# Editing a nanobody against the chaperone SycN

The target was the type III secretion chaperone SycN from Hyphomicrobiales, or possibly one domain of it: MAFSDRASQTIGLFAGSLGLSATPAADGSFSFAFERSGLLTLTASEDGERCLASLAKRPVRLDERVERRVIELAGPDPSTRRFLSAGLDRGGSVVVAVSIDDDELDLPILEACLQQLISAQSAIG

The starting binder was a nanobody (VHH): QVQLQESGGGLVQPGGSLRLSCAASGSISKFYLMGWYRQDPGKGRELVALISSNGSTYYAGSVKGRFTISRDNAKNTVYLEMSSLKPEDTAVYYCNALLIDRSLNASEFWGQGTQVTVSS

The two are predicted to dock like this:
Amino acid sequence: MAFSDRASQTIGLFAGSLGLSATPAADGSFSFAFERSGLLTLTASEDGERCLASLAKRPVRLDERVERRVIELAGPDPSTRRFLSAGLDRGGSVVVAVSIDDDELDLPILEACLQQLISAQSAIG
Amino acid sequence: QVQLQESGGGLVQPGGSLRLSCAASGSISKFYLMGWYRQDPGKGRELVALISSNGSTYYAGSVKGRFTISRDNAKNTVYLEMSSLKPEDTAVYYCNALLIDRSLNASEFWGQGTQVTVSS
């Protein structure tokens, strides 16, 4: 899967603002590791019409309280109206994600989605 | 420690104008994203406007054409110029900022809120 030229340009601006280059992985995704907030991954949908922005973070302790919060967290976010997905990956990390339509993927929306994902991770603990 | 302080709220008649300001204090470099959210009692916060470090903006549909967001990076201050105010704009307005430092440590900050009341 590959991002559109417009989406790639936005991702490049985002990376550049962090002092980084936007280098895609073999699958076309882009990843950015944040010190305390986790690994942000940007993945294009197969049809190229959406970007999945996901943030993966290992909880301090994976227990029933964390697992319950993950299940309860999914749903529309009142402030952004984007549907938040939440789950656990095979390595025990909590993953939260939102989908961004390609025609809406500009720098302030990408940054706001990152904020939403960070807030969701904080609520899970 | 970074603190955000809103000012400029108040009581205004329908059709009126207000200018909200949000100043950051503390030993801090620059914010990546600054913005405004608002909240009615008993509801979640609603996104109003965003501005990136490069000046790119976003507005919620309900305020587009009536509100203008701007920022002064030298002062770490974001502004919201509100015009043609309506009773449905009544809310507590919160300043929000995203900071990402050189170690890629991302931090979110919220102000305490400033009340805007639009009533005859």

All structures and binding effects described here were computed, not measured. Residues are numbered sequentially along each chain, without an antibody numbering scheme.

The site combined helices and loops of the target. Of the binder's three complementarity-determining regions (CDRs), CDR3 covered a hydrophobic patch at target L18 and F34 and paired its backbone with target E35. All three CDRs met the helical face running from target L107 to S119, while the framework lay against the target loop containing S79.

## CDR3 and the surrounding rim

Step 1 combined S53K and L104M. Binder S53 in CDR2 had no lasting contact, whereas L104 in CDR3 rested against target L18 and F34 and formed the backbone hydrogen bond to E35. Computed binding went up, and both edits entered the baseline, the best design so far. M104 kept those contacts and added target L20, while K53 remained free. The longer, flexible methionine probably covered the patch better, although neither edit was tested alone.

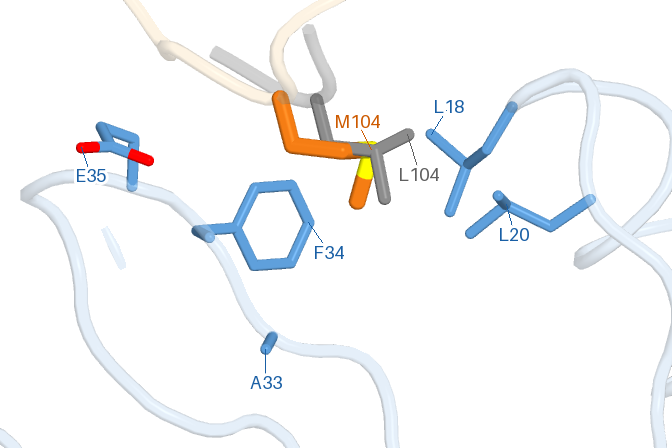
L104M is shown beside target L18, L20, F34 and E35, with the old side chain gray, the new one orange and target residues blue. Throughout, dashed lines are the polar contacts of just the one model drawn; the text follows the consensus of the predictions, so the two can differ.

Step 2 introduced E108Y in CDR3, where the glutamate hydrogen-bonded to target Q115 and S119 and touched I118. Predicted affinity decreased sharply, and the edit was dropped. No reliable binding pose emerged, but a bulky ring may have been unable to replace the carboxylate among these polar partners.

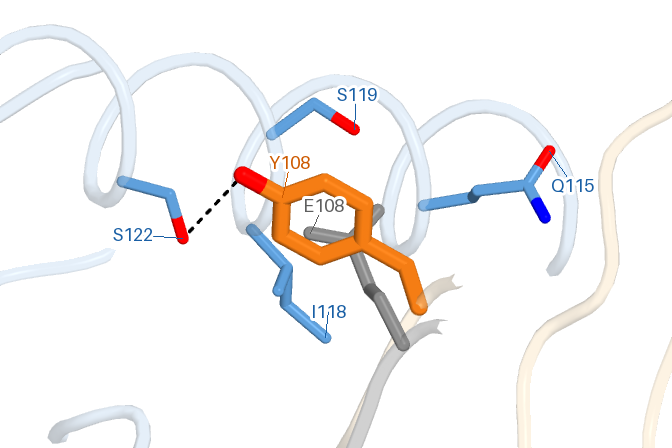
E108Y is shown with target Q115, I118, S119 and S122.

Step 3 paired the reversion M104L with N105D. Binder M104 covered target L18, L20 and F34, and N105 touched E35 and hydrogen-bonded to R36. The modelled interface deteriorated greatly, so the baseline stood. D105 formed a salt bridge with target R36, but L104 missed L18. Poorer coverage of the patch, or a new negative charge beside target E35, could have outweighed the bridge.

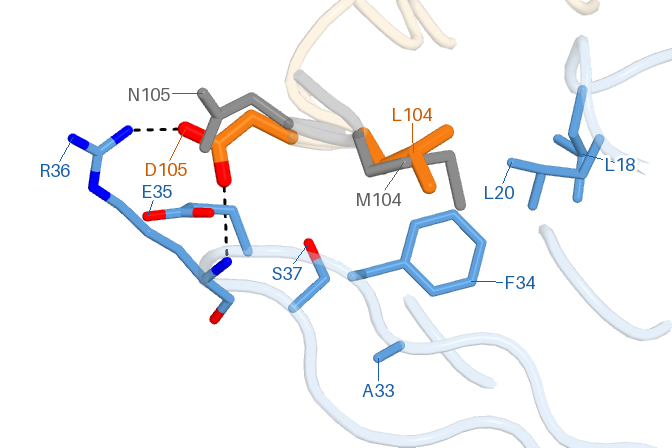
M104L and N105D appear with target L18, L20, F34, E35 and R36.

## CDR1, CDR3 and the helical face

Step 4 made the edit L33M in CDR1, where leucine lay against target E111. It was predicted to be deleterious and was not kept. Methionine still touched E111, and elsewhere small packing gains accompanied the loss of binder N105's hydrogen bond to target R36. These contacts offered no clear explanation.

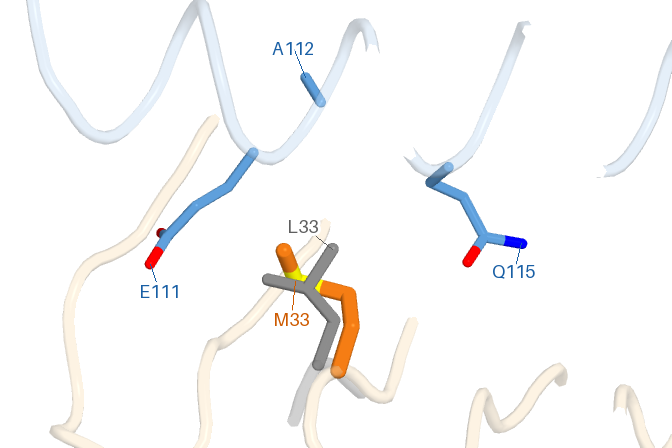
L33M is shown near target E111, A112 and Q115.

Step 5 combined L33R with L98D. Binder L33 touched target E111, and L98 in CDR3 sat against Q115 and I118. Computed binding went down steeply, and both leucines stayed. The variant could not be placed with confidence. Burying charges where nonpolar side chains had been was a plausible cost, since charged groups must shed water to enter an interface.

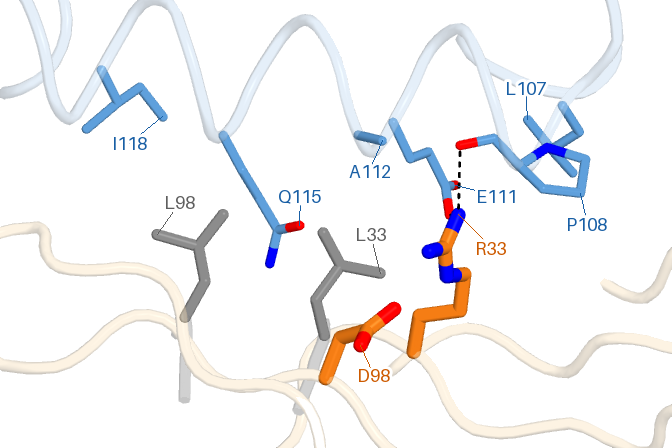
L33R and L98D appear with target E111, A112, Q115 and I118.

Step 6 tested Y32Q and A106L. Binder Y32 in CDR1 hydrogen-bonded to target S17 and contacted L18 and E111, while A106 in CDR3 only grazed F34, S37 and I118. The pair was predicted to destabilize the complex severely and was discarded. Without a dependable pose, the cause remained uncertain: glutamine removed an aromatic surface, and leucine may have crowded a space suited to alanine.

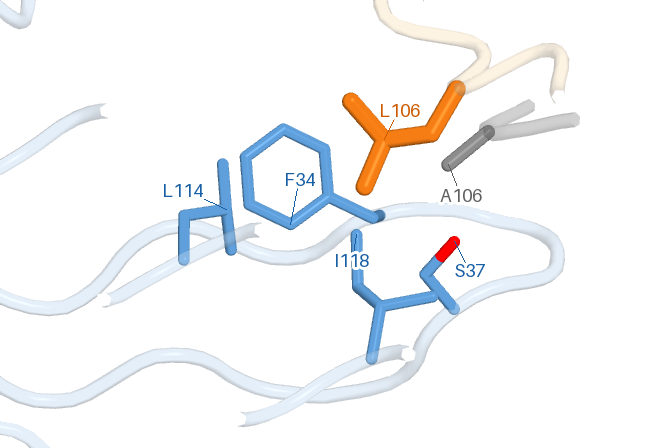
A106L is shown among target F34, S37, L114 and I118.

Step 7 applied L33K to the leucine beside target E111. Predicted affinity decreased, leaving the baseline unchanged. The binder adopted a different pose, in which K33 hydrogen-bonded to target S119 instead of pairing with E111. Taken with the methionine and arginine variants, this suggested that compact leucine fitted better than longer side chains, charged or not.

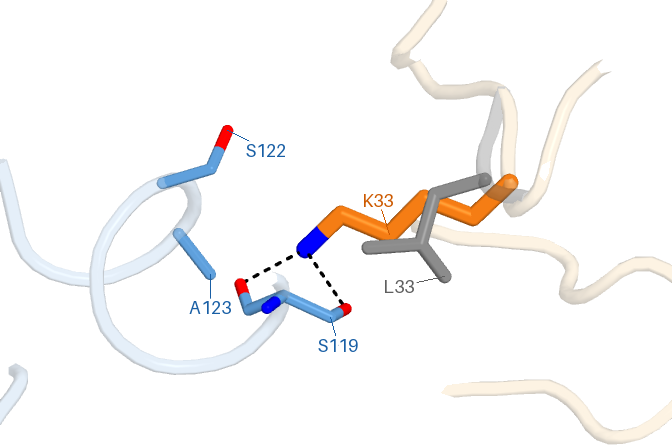
L33K appears with target S119, S122 and A123, with the old binder superimposed on the new pose.

Step 8 placed N96F and I100F in CDR3. Binder N96 made only marginal contact with target Q115 in this baseline, and I100 lay against L18 and F34. The edits were predicted to be strongly deleterious, and neither was retained. No trustworthy pose resulted, possibly because one or both rings exceeded the available room.

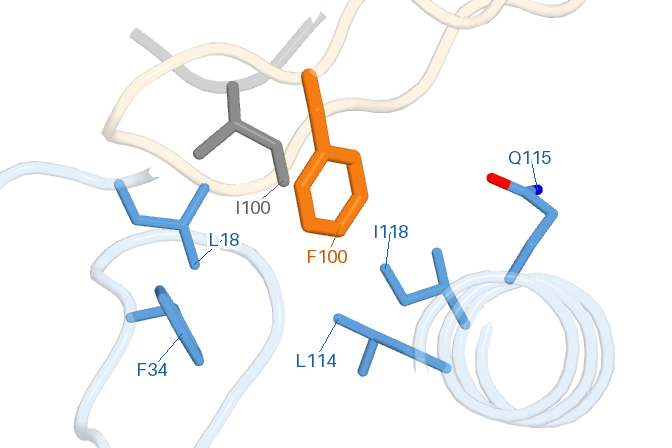
I100F is shown with target L18, F34, L114, Q115 and I118.

## CDR2 and the polar edge

Step 9 combined T57I and S107D. Binder T57 in CDR2 brushed target P108, and S107 in CDR3 had no persistent partner. The modelled interface improved, and this variant became the baseline. I57 still only brushed P108, but D107 formed a salt bridge with target R36. That charge pair was the likelier contributor, though the edits were not separated.

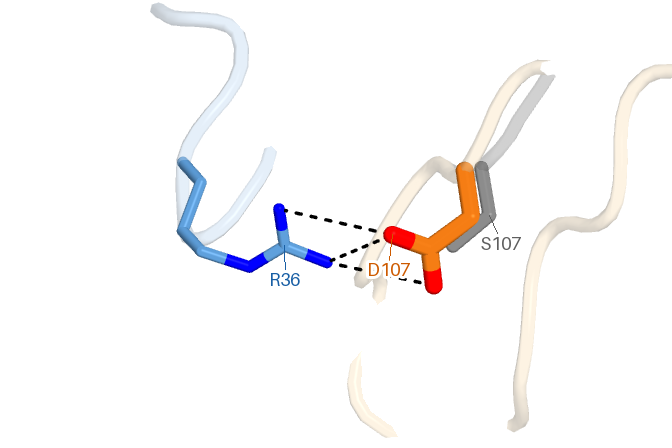
S107D is shown beside target R36.

Step 10 paired Y58W with D107L. Binder Y58 in CDR2 contacted target I109 and A112, and D107 held the bridge to R36. Computed binding stayed about level, and the baseline was kept. W58 additionally reached target S79, T80 and P108, while the bridge disappeared and other contacts shifted, including the loss of binder M104's contact with target L18. The broader ring may have offset these losses.

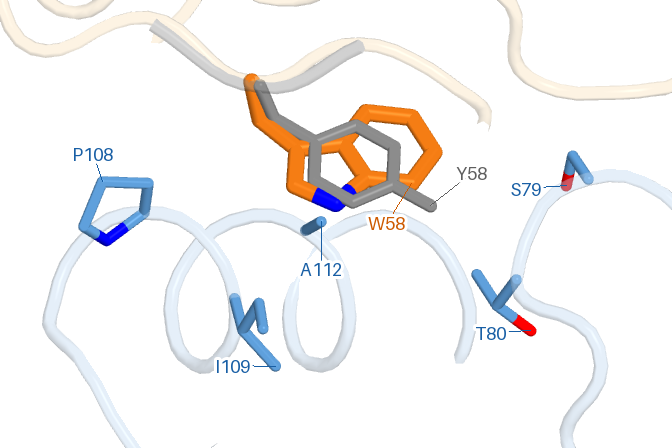
Y58W appears with target S79, T80, P108, I109 and A112.

Step 11 introduced N54R in CDR2, where asparagine scarcely reached target S17. The edit was predicted to be neutral and was not carried forward. Although binder S56 gained a hydrogen bond to target E111, the arginine found no steady partner, consistent with a position outside the main interface.

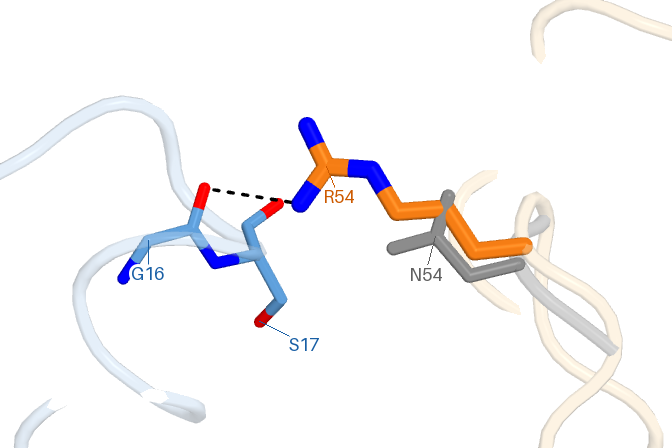
N54R is shown near target G16 and S17.

## Around the hydrophobic patch

Step 12 combined S103H and M104V in CDR3. Binder S103 lightly touched target E35, while M104 spanned L18, L20 and F34 and bonded to the E35 backbone. Predicted affinity decreased greatly, and both edits were set aside. H103 remained peripheral, but V104 lost L18 and the backbone bond, and binder I100 lost target F34. Short, branched valine may have unseated the loop. Of the residues tried at 104, only methionine reached L18 and L20 together.

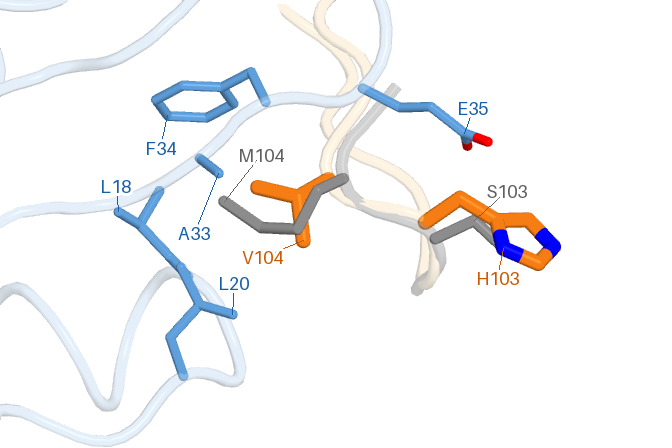
M104V and S103H appear with target L18, L20, F34 and E35.

Step 13 tested S52V and L98H. Binder S52 in CDR2 skimmed target E111, and L98 rested on Q115 and I118. The modelled interface deteriorated severely, so the baseline held. No convincing pose was found. Both polar replacements of L98 had now fared badly, suggesting a preference for a nonpolar residue, but each had come with a second edit.

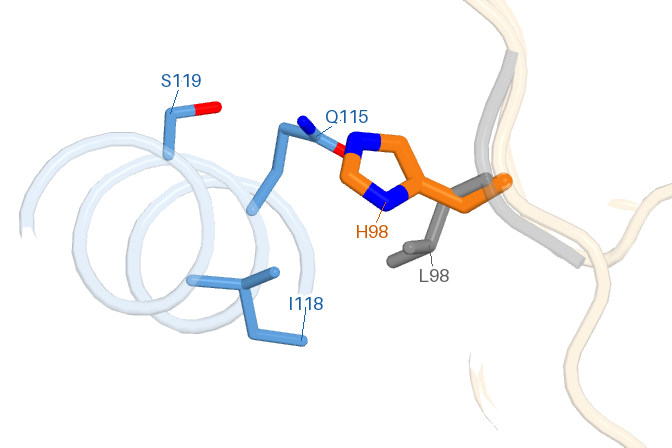
L98H is shown with target Q115, I118 and S119, with the variant superimposed on the earlier design's pose.

Step 14 made the single edit I100L, at the isoleucine contacting target L18 and F34. Computed binding went down sharply, and isoleucine was retained. Leucine kept L18 but lost F34; binder N96 also lost a hydrogen bond to target Q115, and N105 its contact with E35. Because the two side chains are isomers, the fit apparently depended on where the chain branched.

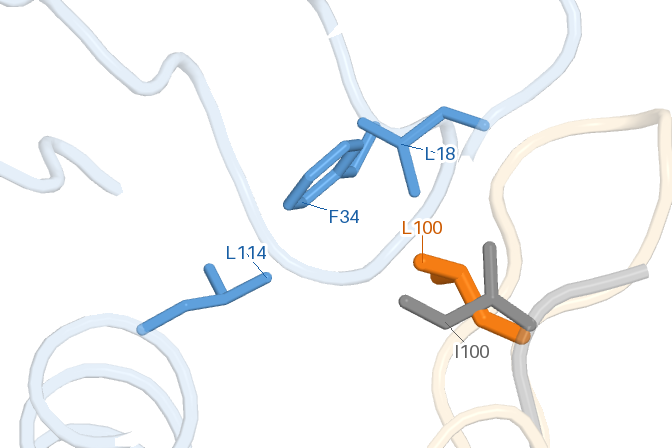
I100L appears beside target L18, F34 and L114.

## CDR1 and its neighbors

Step 15 combined Y32H and N96L. Binder Y32 hydrogen-bonded to target S17 and touched L18, E111 and L114, while N96 hydrogen-bonded to Q115. Predicted affinity was essentially unchanged, and neither edit was adopted. H32 touched S17 and hydrogen-bonded to E111, and L96 lay against Q115. Alternative contacts seemed to compensate for those lost.

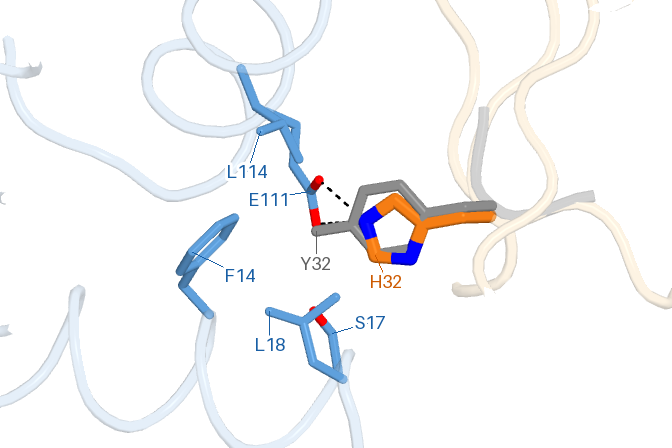
Y32H is shown with target S17, L18, E111 and L114.

Step 16 introduced K30V in CDR1, where lysine had no stable target contact. The edit was predicted to stabilize the complex and joined the baseline. Valine made no steady contact either. In the framework, binder Y37 and R45 regained contacts with target S79, and E46 formed a salt bridge with R81, while binder Y58 lost target A112. The effect was presumably indirect, and local contacts did not explain it.

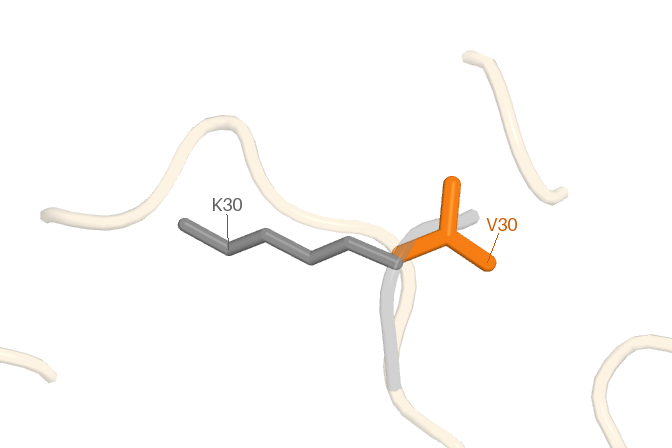
K30V is shown with no target residue close enough to be drawn.

## The whole interface

The best design carried K30V, S53K, T57I, L104M and S107D: QVQLQESGGGLVQPGGSLRLSCAASGSISVFYLMGWYRQDPGKGRELVALISKNGSIYYAGSVKGRFTISRDNAKNTVYLEMSSLKPEDTAVYYCNALLIDRSMNADEFWGQGTQVTVSS

Its computed binding was far better than that of the starting nanobody, and its interface was modelled with confidence.

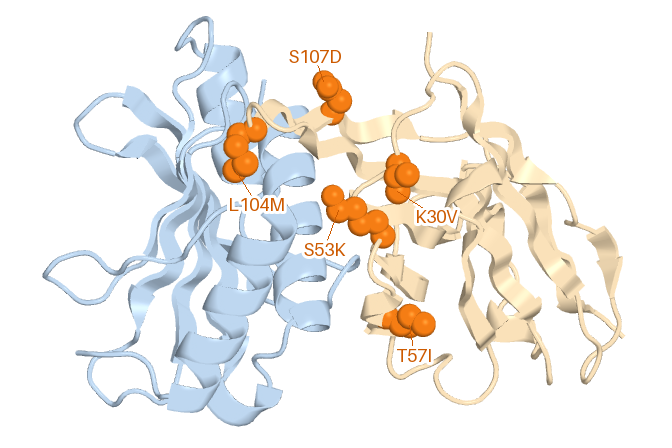
The final complex is shown with the target pale blue, the binder pale orange and side chains that differ from the start as orange spheres.

The predictions favored a closely fitted hydrophobic center, with binder I100 on target L18 and F34, and M104 extending to L20 while its backbone paired with E35. Along the helical face, they favored leucine at binder 33, probably leucine at 98, and glutamate at 108 to hydrogen-bond with target S119. A ring capable of hydrogen bonding at binder 32 and a small residue at 106 also appeared suitable, though only paired edits tested them. At the edges, the best model placed binder N105 and D107 against target R36, and the framework against S79 and R81.

The predictions argued against longer side chains at binder 33, altered branching at 100 and tyrosine at 108. Less directly, they disfavored polar residues at 98 and shorter ones at 104. Even conservative edits in this center could be predicted to weaken binding, and an added salt bridge did not guarantee a better modelled interface.